User: Here is a nanobody and its target, the XRE-family helix-turn-helix domain of a Romboutsia DNA-binding transcriptional regulator.

Target: MTKELRKLRTDFDYTQSDLAELLGLKQTSSYSRKENGKVAFSIEEVKKLKQIFKLSTEDVVKIFLN

Starting nanobody: QVQLQESGGGLVQAGGSLRLSCKASGITLSFYRVTWYRQAPGKERELVALILKNGNKNTVDSVKGRFTISRDNVQNTVYLEMNNLKPEDTAVYYCNARRRPDSEQYWGQGTQVTVSS

A model of the two together, with the target as the first chain:
């Protein structure tokens, strides 16, 4: 998850701050802890990330459920 | 010299519409990611919408369905169309441009949007 998500973010040229704000997180560090695997994403956050990165359902399973 | 100039702000009644413009000189905006931020009195500046170099767009949930970001490469301008405005949308709106997340940023001076109830 961590490597795949970091690659997606950098390939799309998002900052961690961008994603924190798009997910409604108050602090960039809150996003960073989730991206580094220290805190889980909520289901709602995964739904938003699917839209943000235009992921297929298969991609979501590969990245977030395995 | 790079300059971003916002325009299109003003006073509008709730439910109304405005279109903000961010016109650039000294850079070609189609090579930049462009972000609209806003800052209300006593609050931190917050992201509203962004458009990536490839044309992909996102907005924060509080404005989803109401605000649309777009780019006009001929005019070297990025727009923020704001519909169904609410008093909580009252803020100074800033545009920001950068090539990459770690590159130099360019900021406009801001344009005031005031939504009366």
């Amino acid at each position: 998850m961590t490597k795949e998500l970091r690659k997606l973010r950098t390939d799309f040229d998002y900052t961690q701050s961008d994603l924190a704000e798009l997910l409604g997180l108050k602090q960039t560090s809150s996003y960073s802890r989730k991206e580094n695997g220290k805190v889980a994403f909520s289901i709602e956050e995964v739904k938003k990330l699917k839209q943000i990165f235009k992921l297929s359902t298969e991609d979501v399973v590969k990245i977030f459920l395995n | 010299q790079v300059q971003l100039q916002e325009s299109g702000g003003g006073l509008v009644q709730a439910g109304g519409s405005l279109r903000l413009s961010c016109k650039a000189s000294g850079i070609t905006l189609s090579f930049y990611r462009v972000t609209w931020y806003r800052q209300a009195p006593g609050k931190e500046r917050e992201l509203v919408a962004l458009i990536l170099k490839n044309g992909n767009k996102n907005t924060v949930d509080s404005v989803k369905g109401r605000f649309t970001i777009s780019r006009d490469n001929v005019q070297n301008t990025v727009y923020l169309e704001m519909n169904n405005l609410k008093p909580e949308d009252t803020a100074v709106y800033y545009c920001n441009a950068r090539r990459r997340p770690d590159s130099e940023q360019y900021w406009g001076q801001g344009t005031q949007v005031t939504v009366s109830s």

How does it sit?

Expert: All structures and outcomes here are computed rather than measured. Numbering is sequential, not by an antibody scheme.

In the binder's CDR1, R33 forms a salt bridge with target D18 and hydrogen-bonds to the backbone of target D13. In CDR2, L50 lies against target Y14 and D18, L52 covers target F12 and Y14, K53 pairs with target D13, and N58 hydrogen-bonds to target Y14 while touching L22. Framework L47 and D61 meet target E21 and K48 respectively, and CDR3's P101 rests on target D13 and T15.

User: How does N58→G + T59→S compare with the starting design?

Expert: It falls short in predicted affinity, and the model cannot place it reliably. Glycine lacks the amide that bonds to target Y14, a plausible cost, though position 59, which grazed target L22, changes too.

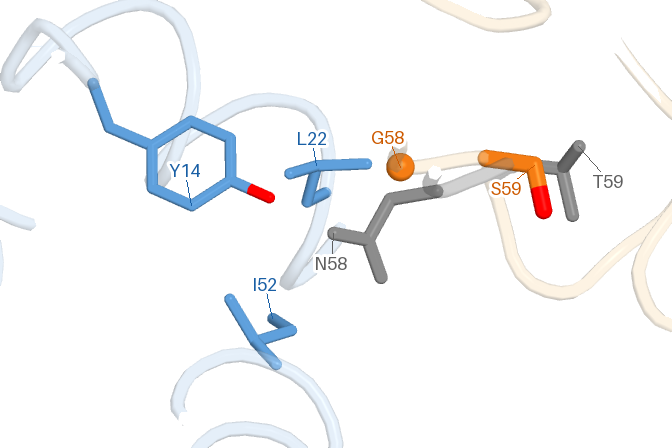
N58→G + T59→S near target Y14, L22 and I52, with old side chains gray, new ones orange and target residues blue. Each close-up shows one of several predicted models, with close polar atoms joined by dashes; a bond that most other predictions lack is treated as absent in the text.

User: Would R33→S + P101→T hurt binding?

Expert: No real effect is predicted. S33 only brushes target D13, and T101 makes no lasting contact. However, binder R98 takes over the salt bridge to target D18, and framework K64 bonds to target Q51, which may offset the losses.

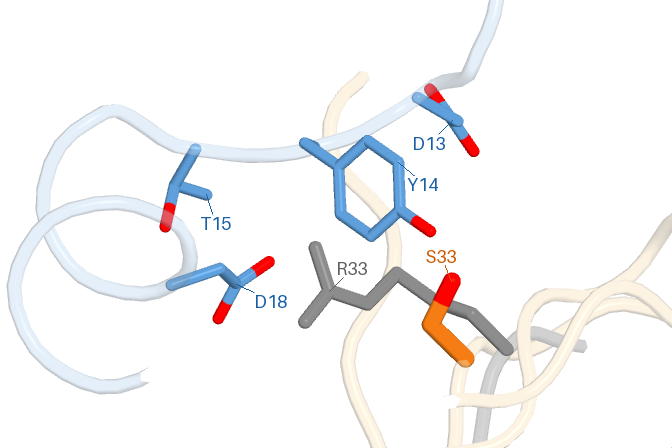
R33→S with target D13, Y14, T15 and D18.

User: Does L50→F + R98→V tighten or loosen the modelled complex?

Expert: It loosens it, leaving no dependable pose. Phenylalanine may fit poorly where leucine met target Y14 and D18. R98 only skimmed target T15, but valine also removes a positive charge near an acidic patch.

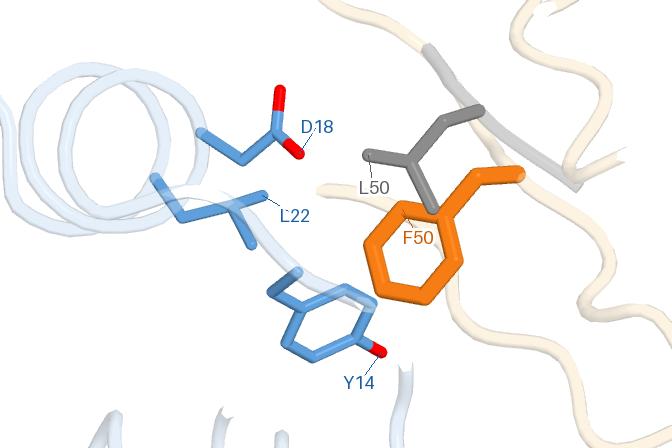
L50→F with target Y14, D18 and L22.

User: What is the expected effect of R33→L + K57→T?

Expert: It is expected to enhance binding, and becomes the working design. L33 rests against target D13, while binder R98 assumes the old arginine's bonds to target D18 and the D13 backbone. Binder P101 loses target T15. Leucine plausibly adds packing while the polar bonds survive. Position 57 has no steady contact either way, but its share cannot be separated.

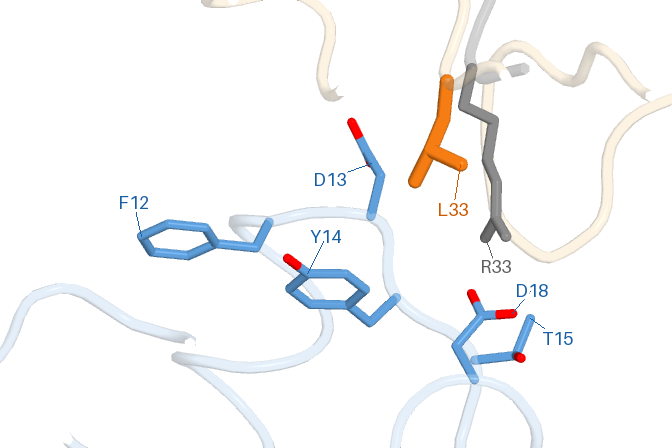
R33→L with target F12, D13, Y14, T15 and D18.

User: If N56→R + N58→V were made, would binding suffer?

Expert: Yes, predicted binding suffers badly, and the placement becomes uncertain. Valine cannot reproduce N58's hydrogen bond to target Y14, and may fit differently against target L22 and I52. Arginine also brings positive charge to where N56 grazed target K54.

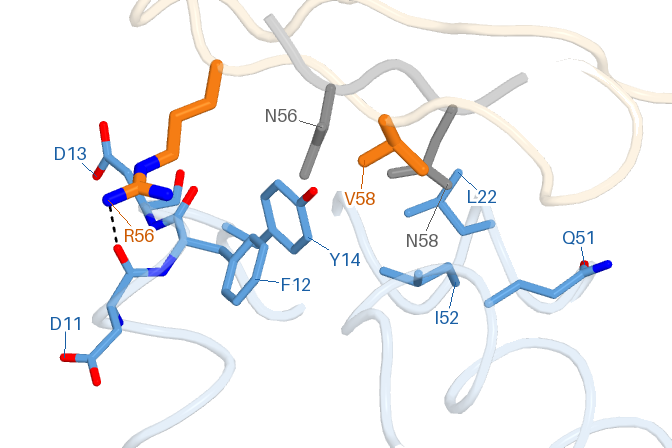
N56→R + N58→V with target D11, F12, D13, Y14, L22, Q51 and I52.

User: What's the verdict on L52→W + R98→K?

Expert: Unfavorable: much weaker predicted binding, with no trustworthy pose. Tryptophan may crowd target F12 and Y14, where leucine sat. Lysine keeps the charge but lacks arginine's broad guanidinium group, and may struggle to hold both target D18 and the D13 backbone.

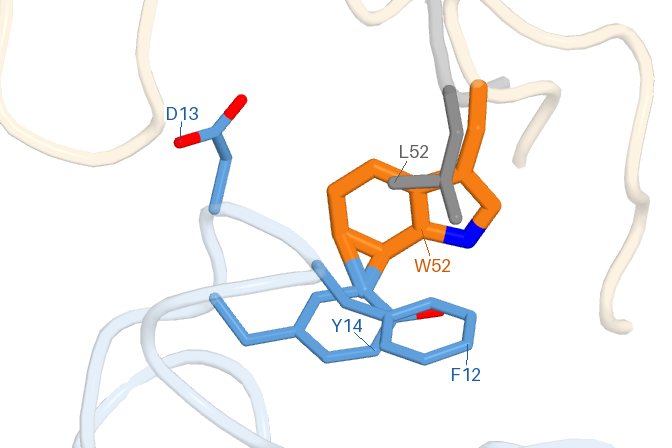
L52→W with target F12, D13 and Y14.

User: How does N56→K + P101→D compare with the working design?

Expert: It is predicted to bind less well. K56 now leans on target K54, while D101 trades proline's packing against target D13 for glancing contacts with target T10, D13 and Y14. Binder Y37, T57 and R100 gain hydrogen bonds to target D18, K54 and D13 respectively. Both mutations bring like charges together, which may outweigh those gains.

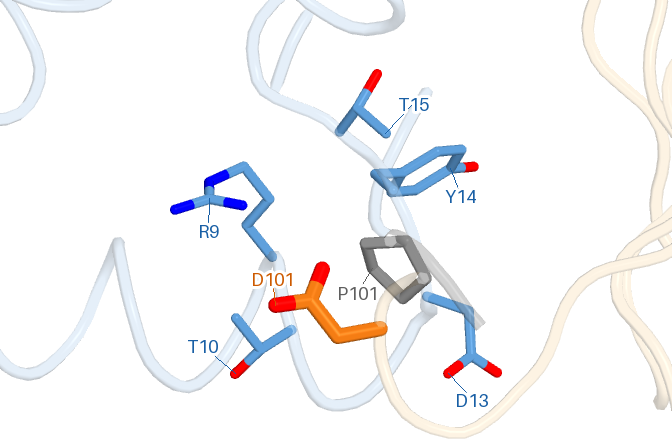
P101→D with target R9, T10, D13, Y14 and T15.

User: Would L33→R + R99→L hurt?

Expert: Yes, it is predicted to hurt, and no clear pose emerges. Leucine's contact with target D13 goes, and the restored arginine might compete with binder R98 for target D18. R99 only brushed target D13, but losing its charge could matter too.

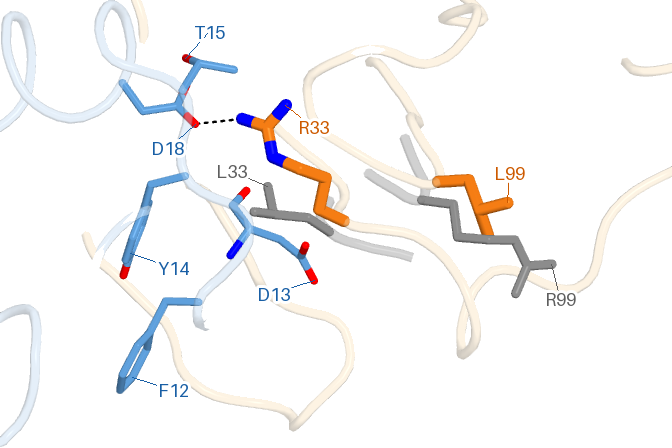
L33→R + R99→L with target F12, D13, Y14, T15 and D18.

User: Does R98→T + P101→K tighten or loosen the complex?

Expert: It loosens the modelled complex greatly, leaving the arrangement unresolved. Threonine is short and neutral, so it cannot form the salt bridge to target D18. Lysine, replacing the proline against target D13, apparently does not compensate.

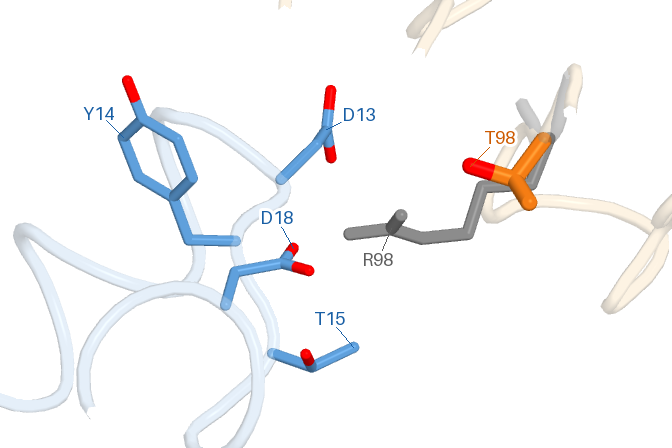
R98→T, laid onto the earlier design's pose, with target D13, Y14, T15 and D18.

User: What should I expect from R98→M + R100→K?

Expert: Diminished binding is expected, without a settled pose. Methionine is long but cannot supply arginine's bonds to target D18 and D13. That seems a likelier cause than the conservative change at 100, which only skimmed target D13.

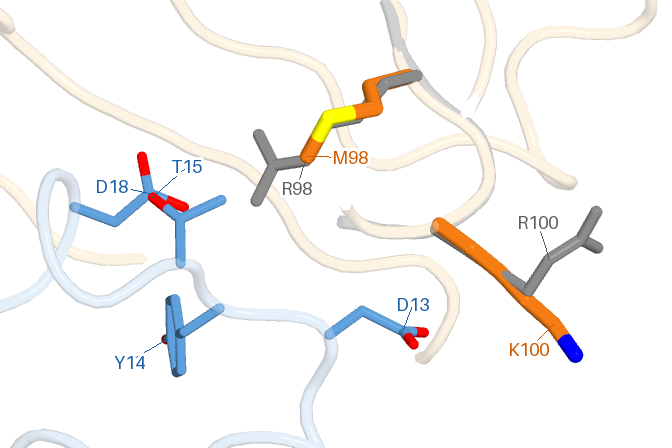
R98→M + R100→K, laid onto the earlier design's pose, with target D13, Y14, T15 and D18.

User: With L50→R + R98→K, would binding suffer?

Expert: Yes, severely in the prediction, and the binder cannot be placed with confidence. Arginine puts a charge where leucine made nonpolar contact with target Y14. Lysine again replaces the arginine holding target D18, so either mutation could be responsible.

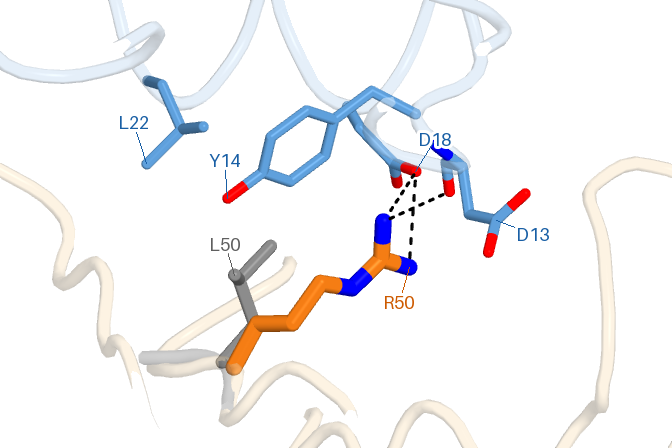
L50→R with target D13, Y14, D18 and L22.

User: And the verdict on K53→Y + R100→S?

Expert: Unfavorable: far weaker predicted binding, with the pose in doubt. Tyrosine cannot keep K53's salt bridge to target D13, the more obvious loss. Serine removes another positive charge, though one only loosely touching that aspartate.

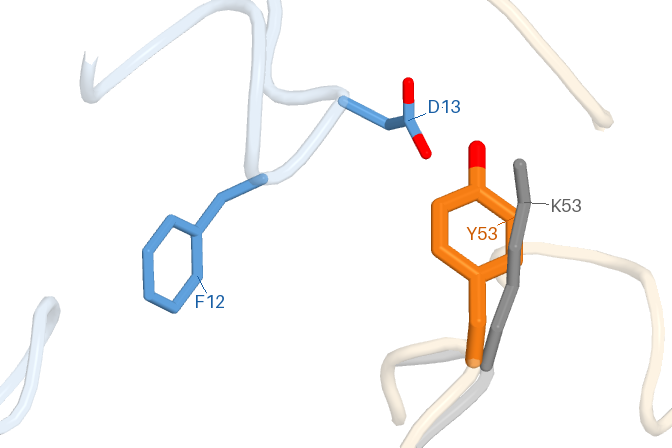
K53→Y, laid onto the earlier design's pose, with target F12 and D13.

User: How does L52→N + R100→G compare?

Expert: It far outperforms the working design in predicted affinity, and replaces it. N52 exchanges leucine's packing against target F12 and Y14 for a hydrogen bond to the F12 backbone. Binder L33, L50 and N56 gain packing against target Y14, L22 and F12 respectively, suggesting that the compact amide lets CDR2 settle closer. G100 has no steady contact, but its flexibility could contribute.

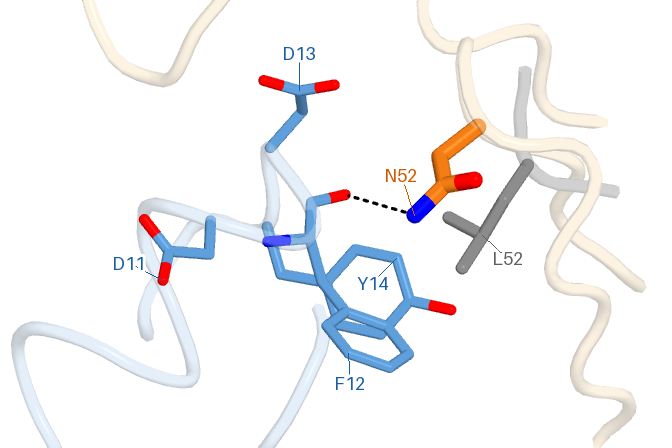
L52→N with target D11, F12, D13 and Y14.

User: Would F31→D + E104→P hurt?

Expert: No, likely no real effect on predicted binding. Neither binder position holds a steady target contact before or after, which may explain why such different chemistry is tolerated. The working design stays.

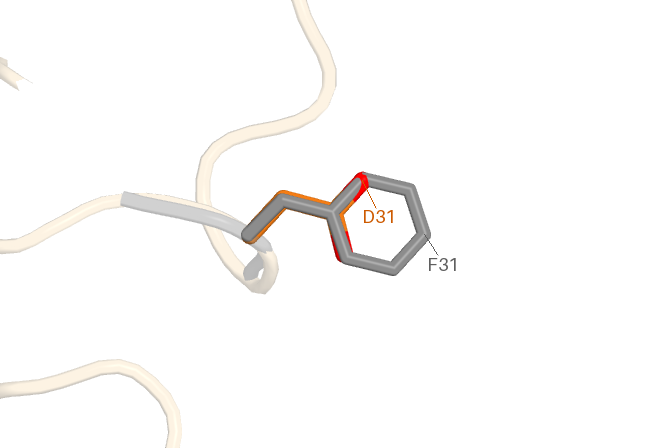
F31→D, with no target residue close enough to be drawn.

User: Does R98→N + P101→N tighten or loosen the complex?

Expert: It loosens it sharply in the model, which finds no reliable pose. Asparagine at 98 can hydrogen-bond, but lacks the reach and charge that arginine brought to target D13 and D18. The proline resting on target T15 is lost as well.

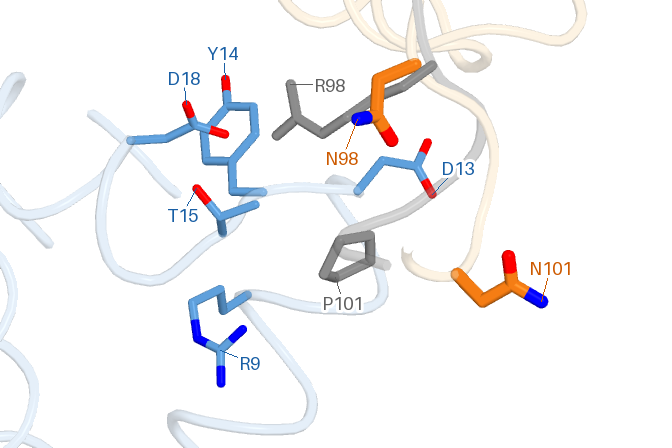
R98→N + P101→N, laid onto the earlier design's pose, with target R9, D13, Y14, T15 and D18.

User: What is the expected effect of N58→Y + R98→T?

Expert: Binding is expected to diminish greatly, and the placement is unclear. N58 bonded to target Y14 and the I52 backbone while nestling against L22 and I52, a space tyrosine may overfill. Threonine also gives up the bridge to target D18.

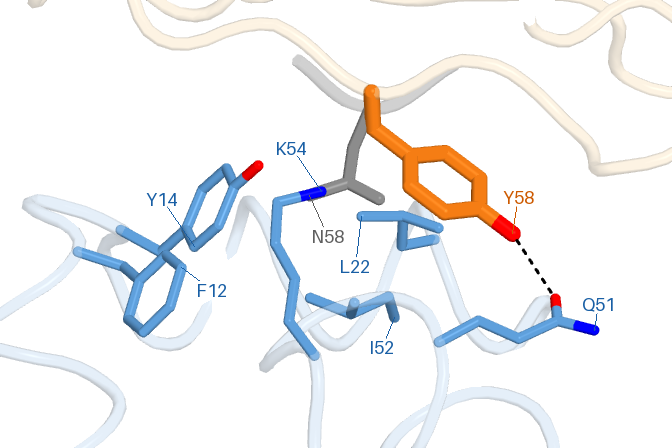
N58→Y with target F12, Y14, L22, Q51, I52 and K54.

User: Which design comes out best, and what does this target want?

Expert: The best carries R33→L + L52→N + K57→T + R100→G. It has a confidently modelled interface and is predicted to bind far better than the start.

Final nanobody: QVQLQESGGGLVQAGGSLRLSCKASGITLSFYLVTWYRQAPGKERELVALINKNGNTNTVDSVKGRFTISRDNVQNTVYLEMNNLKPEDTAVYYCNARRGPDSEQYWGQGTQVTVSS

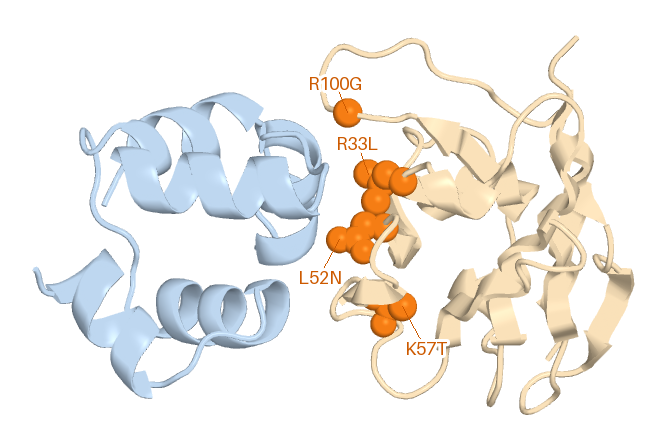
The final complex, with the target pale blue, the binder pale orange and side chains differing from the start as orange spheres.

Mutations came in pairs, so individual roles remain inferences. For the acidic patch, the predictions favor binder R98 reaching target D18 and the D13 backbone, with K53 pairing with D13. Around target Y14 they favor leucines at 33 and 50. Asparagines suit 52 and 58, the first bonding to the target F12 backbone, the second to Y14 and the I52 backbone. Framework L47, D61 and K64 extend the interface to target E21, K48 and Q51 respectively, though none was varied.

The predictions argue against replacing R98, even with lysine, or losing K53 or N58. They also disfavor designs with bulky side chains at 50 or 52, or positive charge at 56 beside target K54. Binder positions 31 and 104 appear to tolerate change.